Tuning an antibody against a Roseibium DUF6455 protein

The starting design is an antibody Fv modeled against a largely helical surface of a DUF6455 domain-containing protein from Roseibium. All structures and binding effects here are computed, and none has been tested experimentally.

Target sequence: MGWIDRMNERAALMGRMLETIDAMDPEQQGHSLARGLRTASGNCMNCKNAEACARWLDEHPEGTGMAPEICLNRTLFASWKKN

Starting design: VH: QVQLQESGPGLVAPSQSLSITCTVSGFLLSFFRVNWVRQPPGKGLEWLGMIGIFGKTYYNSALKSRLSISKDNSKSQVFLKMNSLHTDDTARYYCARSNFSIMVYWGQGTTVTVSS VL: DIVLTQSPASLSASVGETVTITCRASGNVDELLAWYQQKQGKSPQLLVYYADDLGDGVPSRFSGSGSGTQYSLKINSLQPDDFGSYYCQHALIPPTFGGGTKLEIK

A model of the two together, with the target as the first chain:
């Protein structure tokens, strides 16, 4: 798998995860940078659990409160969620 | 192969509305955000807005009152509507797909001329 | 909204020269900055993302650098194919583009 194919796959998984756990808040973004976006992207690029991540996302089409335990970004994404 | 292709009206009169369609292939709109960007002749790039995976929209604050972005995942189409056109809205309009908030794939663009 | 100011607005250079284009942000963009190349009549193409990571297939004579509010794109040993326009873009929401730098053959 080439670099761009990996980037495409992992970008899709990360975007799906953020929206599934409701961790995107555009109303706060003007004054709070998307902290750790570079770190989160790197973790997804290096993640060994992409297939399990995709299956978990398929099983949560209505959303849920928290990323799965296998997600390297679980804590970071939780820090992006609305209170 | 990821592809995006814009289709628009070409020529539009001032005060009318612009509708442009971005047809995508090689990926699903349920997995990726799509942006709209324009470029007036001889000038720079201007971000117009984007639509997220679940349909949430974000707009350029200066143009927000005139813009509407929507999509149809089943048709692989993203739609841009801009109301109350001025001659300054003459530009080449692009759609672009983001990976990790970076616009990696761009369409060829479609030129819209706003003229009487 | 964060404003990106590119300089210079235009630049003439010869094949083989090294050039640097700068992008200054009105607020910290935390290295969420991309560079695009646009050749006459074509769509923009990604060169650099996250300030210093090269896009797929981009020659190593291109390099990005910077942090905070100050960013640069360096092109070593200019080739004929490098002439065109260059834009920076920050990836915060709402994203914005710099005003562009036109690189012309001397």
């Amino acid at each position: 798998m080439g670099w761009i194919d990996r980037m495409n796959e992992r970008a899709a998984l990360m975007g799906r995860m953020l929206e599934t756990i409701d961790a995107m808040d555009p109303e706060q973004q003007g004054h709070s940078l998307a902290r750790g976006l570079r770190t989160a992207s790197g973790n997804c690029m290096n993640c060994k659990n992409a297939e399990a991540c995709a299956r978990w996302l398929d099983e949560h089409p209505e959303g849920t409160g928290m990323a799965p335990e296998i997600c390297l970004n679980r804590t970071l994404f939780a820090s992006w969620k609305k209170n | 192969q990821v592809q995006l292709q814009e289709s628009g009206p070409g020529l539009v009169a001032p005060s009318q509305s612009l509708s442009i369609t971005c047809t995508v292939s090689g990926f699903l709109l349920s997995f990726f955000r799509v942006n709209w960007v324009r470029q007036p002749p001889g000038k720079g790039l201007e971000w117009l807005g984007m639509i997220g995976i679940f349909g949430k929209t974000y707009y350029n604050s200066a143009l927000k009152s005139r813009l509407s972005i929507s999509k149809d995942n089943s048709k692989s189409q993203v739609f841009l509507k801009m109301n109350s056109l001025h001659t300054d809205d003459t530009a080449r309009y692009y759609c672009a797909r983001s990976n990790f908030s970076i616009m990696v794939y761009w369409g060829q663009g479609t030129t819209v001329t706003v003229s009487s | 909204d964060i404003v990106l100011t590119q300089s210079p607005a235009s630049l003439s250079a010869s094949v083989g020269e090294t050039v640097t284009i700068t992008c200054r942000a009105s607020g910290n963009v935390d290295e969420l900055l991309a560079w695009y190349q646009q050749k006459q009549g074509k769509s923009p193409q990604l060169l650099v993302y996250y300030a210093d990571d090269l896009g797929d297939g981009v020659p190593s004579r291109f390099s990005g650098s910077g942090s905070g509010t100050q960013y640069s794109l360096k092109i070593n040993s200019l080739q004929p194919d490098d002439f065109g326009s260059y834009y920076c873009q920050h990836a915060l929401i709402p994203p914005t583009f710099g005003g562009g730098t036109k690189l012309e053959i001397k």

Binder residues are marked HC (heavy chain) or LC (light chain), and unmarked residues belong to the target. Numbering is sequential along each chain, not by an antibody scheme.

At the start, HC F31, HC F32, HC I53 and HC F54 line the helical stretch from A12 to T20, while HC F100 nestles among residues including M7, A11 and M14. LC L32 rests on L37, and LC E31, LC D52 and LC D53 form salt bridges with R38.

1. LC L32 touches L37, and framework residue LC Y49 lies against W3 and M7. Do LC L32F and LC Y49M make the binder stick better? Prediction: No, binding stays roughly where it was. The phenylalanine adds R38, the methionine keeps only M7, and the pose shifts. Gains and losses may cancel, and the starting design remains the baseline.

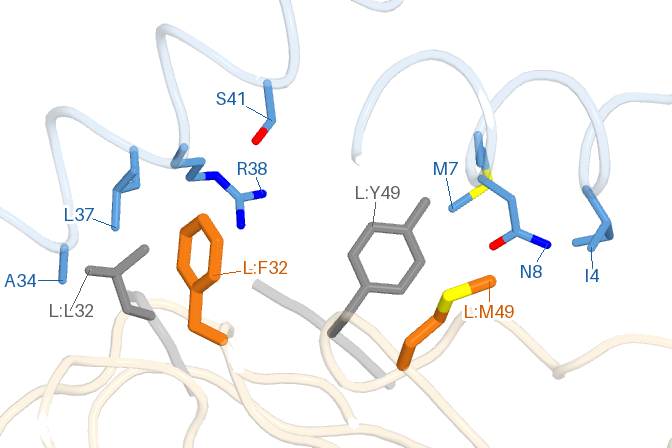
LC L32F and LC Y49M, with old side chains in gray, new ones in orange and target residues, including M7, L37 and R38, in blue. Dashes in these pictures mark polar contacts in a single prediction; the text goes by what most predictions agree on, which may be fewer bonds.

2. HC I53 sits against G15, R16 and E19, with a backbone hydrogen bond to E19, while LC I93 grazes Q29. Do HC I53K and LC I93Q help the binder bind its target? Prediction: No, it binds far worse. The variant cannot be placed reliably. Lysine beside R16 could cause repulsion, but the two changes are not separated.

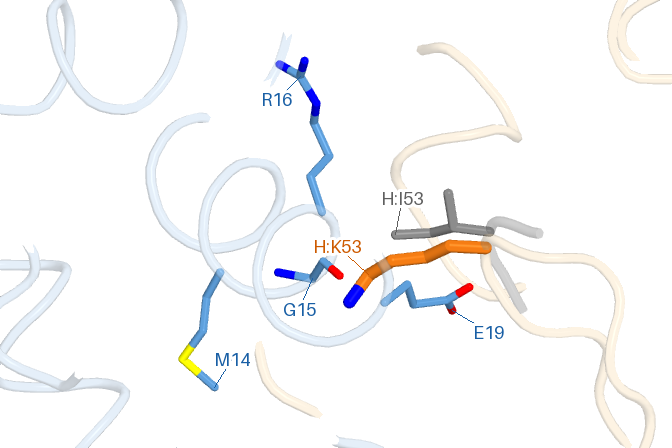
HC I53K, overlaid on the earlier design's pose, near G15, R16 and E19.

3. LC L32, in CDR-L1, leans on L37. Does LC L32M do anything to binding? Prediction: Yes, it strengthens it. Methionine keeps the L37 contact, while HC Y105 loses its hydrogen bond to N8. A flexible hydrophobic chain may fit more comfortably, though the contacts do not explain the gain. This variant becomes the baseline.

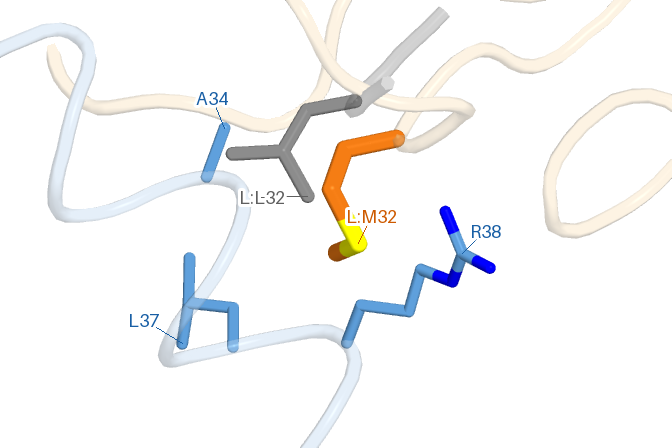
LC L32M beside A34, L37 and R38.

4. In this baseline, HC F54 in CDR-H2 spans E19, T20 and the loop from P61 to G63. What does HC F54L do to binding? Prediction: It weakens binding greatly. No dependable pose emerges. Leucine is still hydrophobic, but probably lacks the broad, flat face needed to cover both helix and loop.

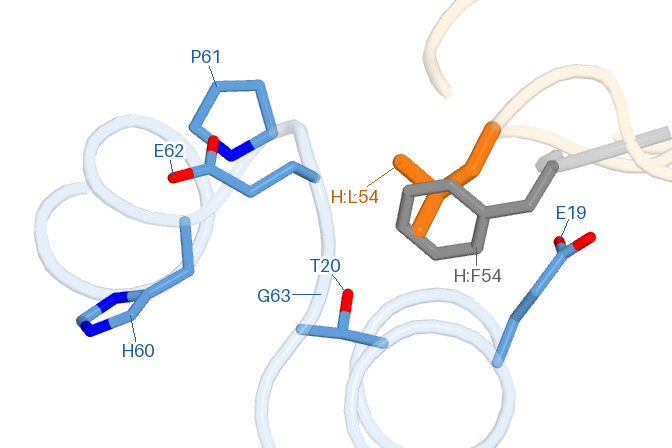
HC F54L with E19, T20 and residues H60 to G63.

5. HC F31, in CDR-H1, lies against R16. Does HC F31H give the binder a better grip? Prediction: Yes, it improves binding. Histidine stays on R16, HC N99 picks up A11 and A12, and LC Y49 gains a hydrogen bond to N8. A smaller, more polar ring may suit the charged neighbor and let nearby residues settle. The change joins the baseline.

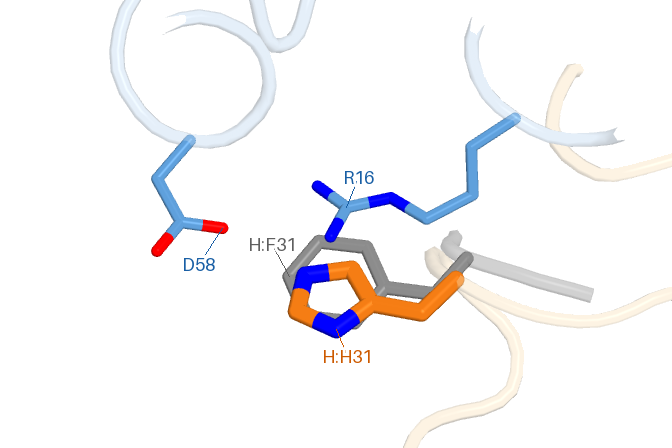
HC F31H near R16 and D58.

6. HC I53 contacts R16 and E19, and HC F54 bridges that helix and the P61 loop. Do HC I53V and HC F54W make the antibody bind better? Prediction: No, it binds much worse. Valine preserves the isoleucine's contacts, while tryptophan adds a backbone hydrogen bond to E19 but loses T20 and P61. The larger ring may fit poorly, although either change could be responsible.

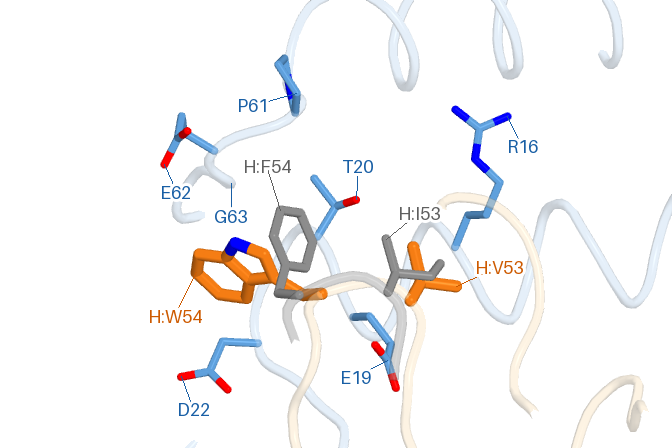
HC I53V and HC F54W with R16, E19, T20 and residues P61 to G63.

7. LC D56, in CDR-L2, touches I4 and sits near the similarly charged D5. Does LC D56G affect binding at all? Prediction: Not really, it is neutral. Glycine only brushes I4, so relief from repulsion may offset the lost packing. The baseline keeps its aspartate.

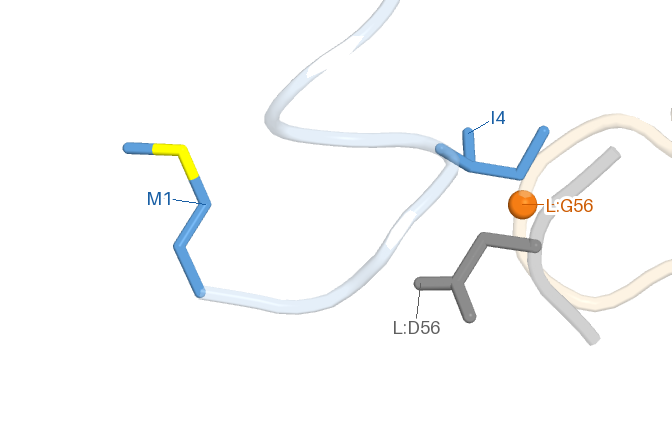
LC D56G near M1 and I4.

8. Next door, LC G55 makes only glancing contact with I4. What does LC G55K do to binding? Prediction: It weakens binding. Lysine finds no lasting partner, the pose moves, and HC N99 leaves A11 and A12. The loop may depend on glycine's small size or backbone freedom.

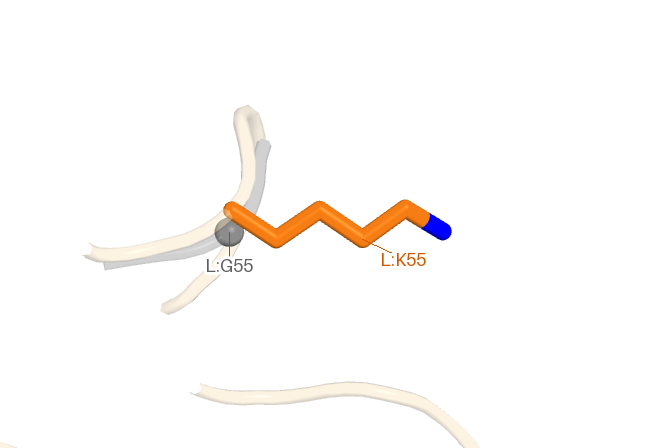
LC G55K, with the old binder overlaid on the new pose and no target residue close enough to draw.

9. HC F54 covers E19, T20 and P61 to G63, while LC D56 meets I4. Do HC F54Y and LC D56R make the binder hold on better? Prediction: No, they make binding worse. Tyrosine hydrogen-bonds to T20 but gives up E62 and G63, arginine stays on I4, and the pose shifts. Reduced loop coverage is a plausible cause, though the arginine may contribute.

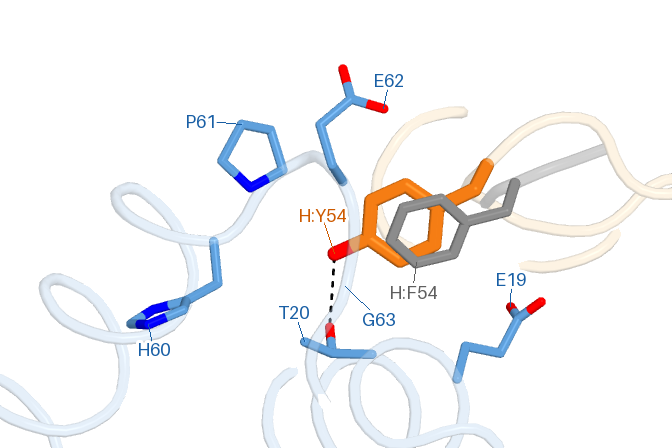
HC F54Y beside E19, T20 and residues H60 to G63.

10. LC E31 forms a salt bridge with R38, while LC A91 in CDR-L3 has no consistent target contact. Do LC E31H and LC A91L improve binding? Prediction: Yes, binding goes up. Histidine lies against R38 without the salt bridge, and leucine has no stable target partner either. The contacts leave the gain unexplained, though leucine might support the loops from within. Both changes enter the baseline.

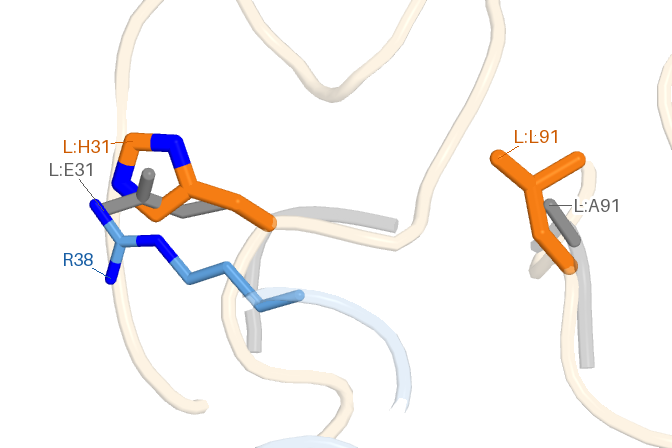
LC E31H and LC A91L with R38.

11. LC G55 skims I4, and LC L92 rests on A34. Do LC G55R and LC L92N have any effect on binding? Prediction: Yes, they weaken it. Arginine hardly reaches I4, and asparagine only grazes A34 and L37. Losing the glycine, the hydrophobic contact or both could account for this.

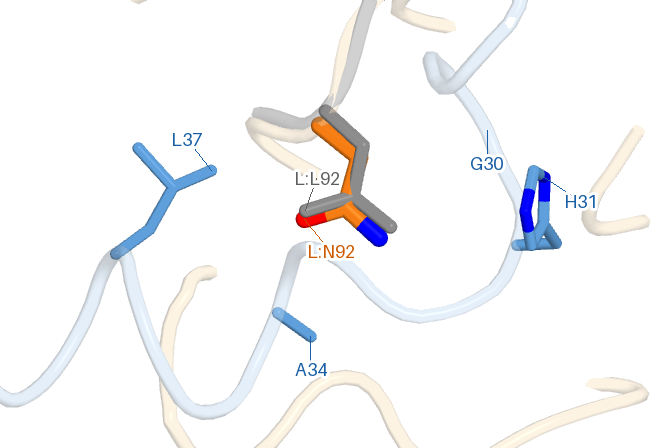
LC L92N near target residues G30, H31, A34 and L37.

12. LC D30 now contacts A34 and R35 and forms a salt bridge with R38. What does LC D30Y do to binding? Prediction: It weakens binding sharply. Tyrosine retains only A34, and LC M32 loses contact with R38. LC D52 gains a salt bridge to R38, but this arginine-rich patch seems to prefer a small acid at LC position 30.

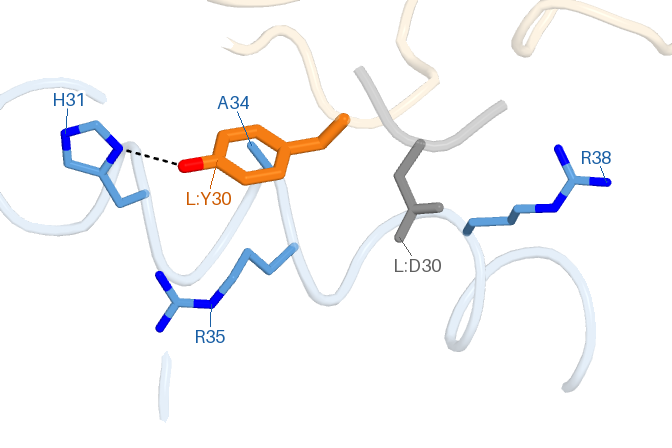
LC D30Y with target residues H31, A34, R35 and R38.

13. LC L92 sits against A34. Does LC L92F make the binder stick more tightly? Prediction: No, it makes binding far worse. The ring also reaches Q29 and G30, but HC R33 loses packing against E19, HC Y58 its hydrogen bond to the M24 backbone, and HC N99 its contact with A12. Extra bulk here may disturb how the heavy chain sits.

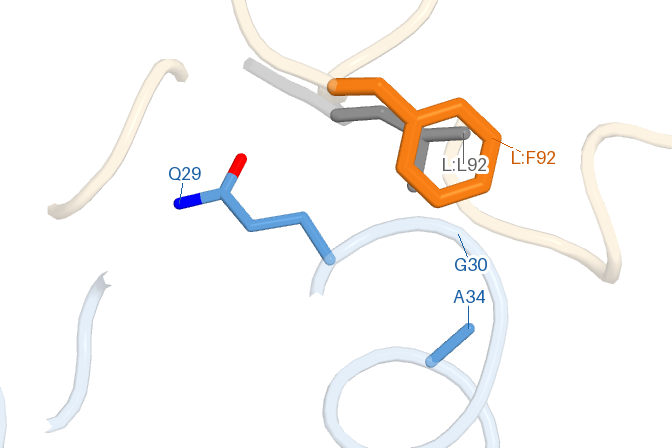
LC L92F near Q29, G30 and A34, with the old binder overlaid on the new pose.

14. HC R33 forms a salt bridge with E19, and LC D56 touches I4. Do HC R33D and LC D56V make the antibody bind better? Prediction: No, it binds worse. Valine keeps I4, but the new aspartate puts negative charge beside E19, and the pose shifts. Repulsion is the likelier cause, though neither change is tried alone.

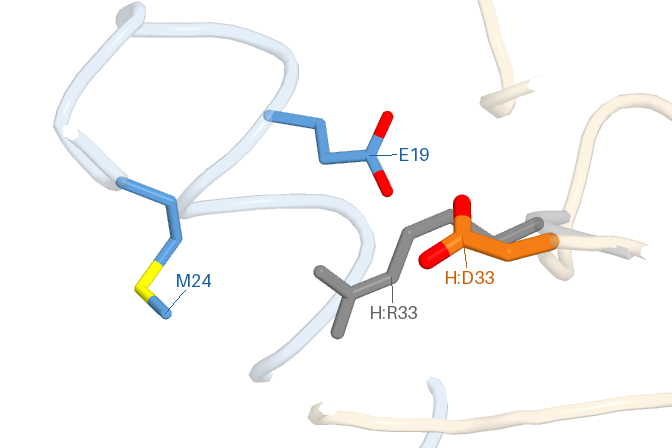
HC R33D near E19 and M24.

15. LC G55 lies just within reach of I4. Does LC G55E do anything to binding? Prediction: Yes, it weakens it. Glutamate gains a hydrogen bond to N8, so the contacts do not explain the decline. Since lysine also fares poorly here, losing glycine probably matters more than the charge added.

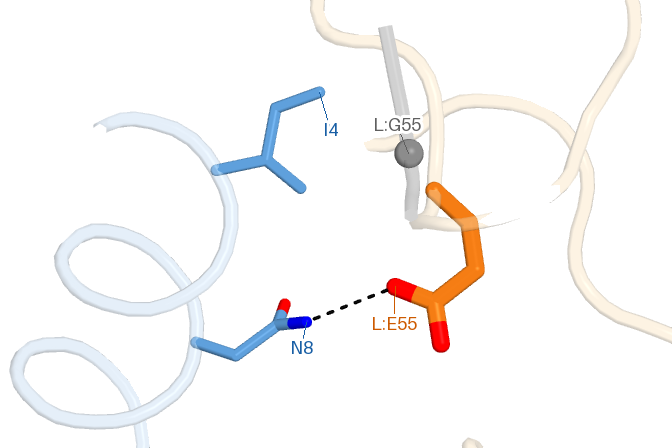
LC G55E with I4 and N8.

The best design overall is variant 10, which carries HC F31H, LC E31H, LC L32M and LC A91L. It is predicted to bind far better than the start, with moderate confidence in the modeled interface.

Final design: VH: QVQLQESGPGLVAPSQSLSITCTVSGFLLSHFRVNWVRQPPGKGLEWLGMIGIFGKTYYNSALKSRLSISKDNSKSQVFLKMNSLHTDDTARYYCARSNFSIMVYWGQGTTVTVSS VL: DIVLTQSPASLSASVGETVTITCRASGNVDHMLAWYQQKQGKSPQLLVYYADDLGDGVPSRFSGSGSGTQYSLKINSLQPDDFGSYYCQHLLIPPTFGGGTKLEIK

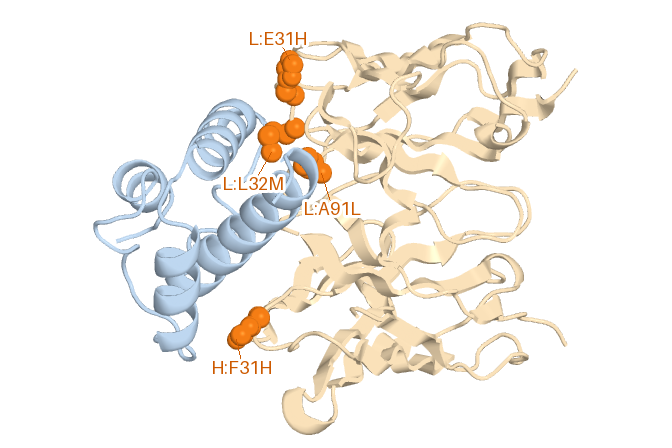
The final complex, with the target in pale blue, the binder in pale orange and side chains that differ from the start as orange spheres.

So what does this target want? Along the R16 to T20 stretch, the predictions favor histidine over phenylalanine at HC position 31, and HC F54 reaching across to the P61 loop. They also support keeping the positive HC R33 and hydrophobic HC I53 beside E19, though that evidence comes from paired changes. HC F100, never varied, ends up against a hydrophobic patch that includes M14, L18, M24 and L37.

Along A34 to R38, the predictions favor acidic LC D30, flexible LC M32 and medium-sized, hydrophobic LC L92, with LC H31 and LC L91 supported only as a pair. LC position 56 tolerates glycine, while LC G55 is best left alone. They argue against charged replacements for that glycine, aromatic rings at LC positions 30 and 92, an acid facing E19, and even similar-looking substitutes for HC F54.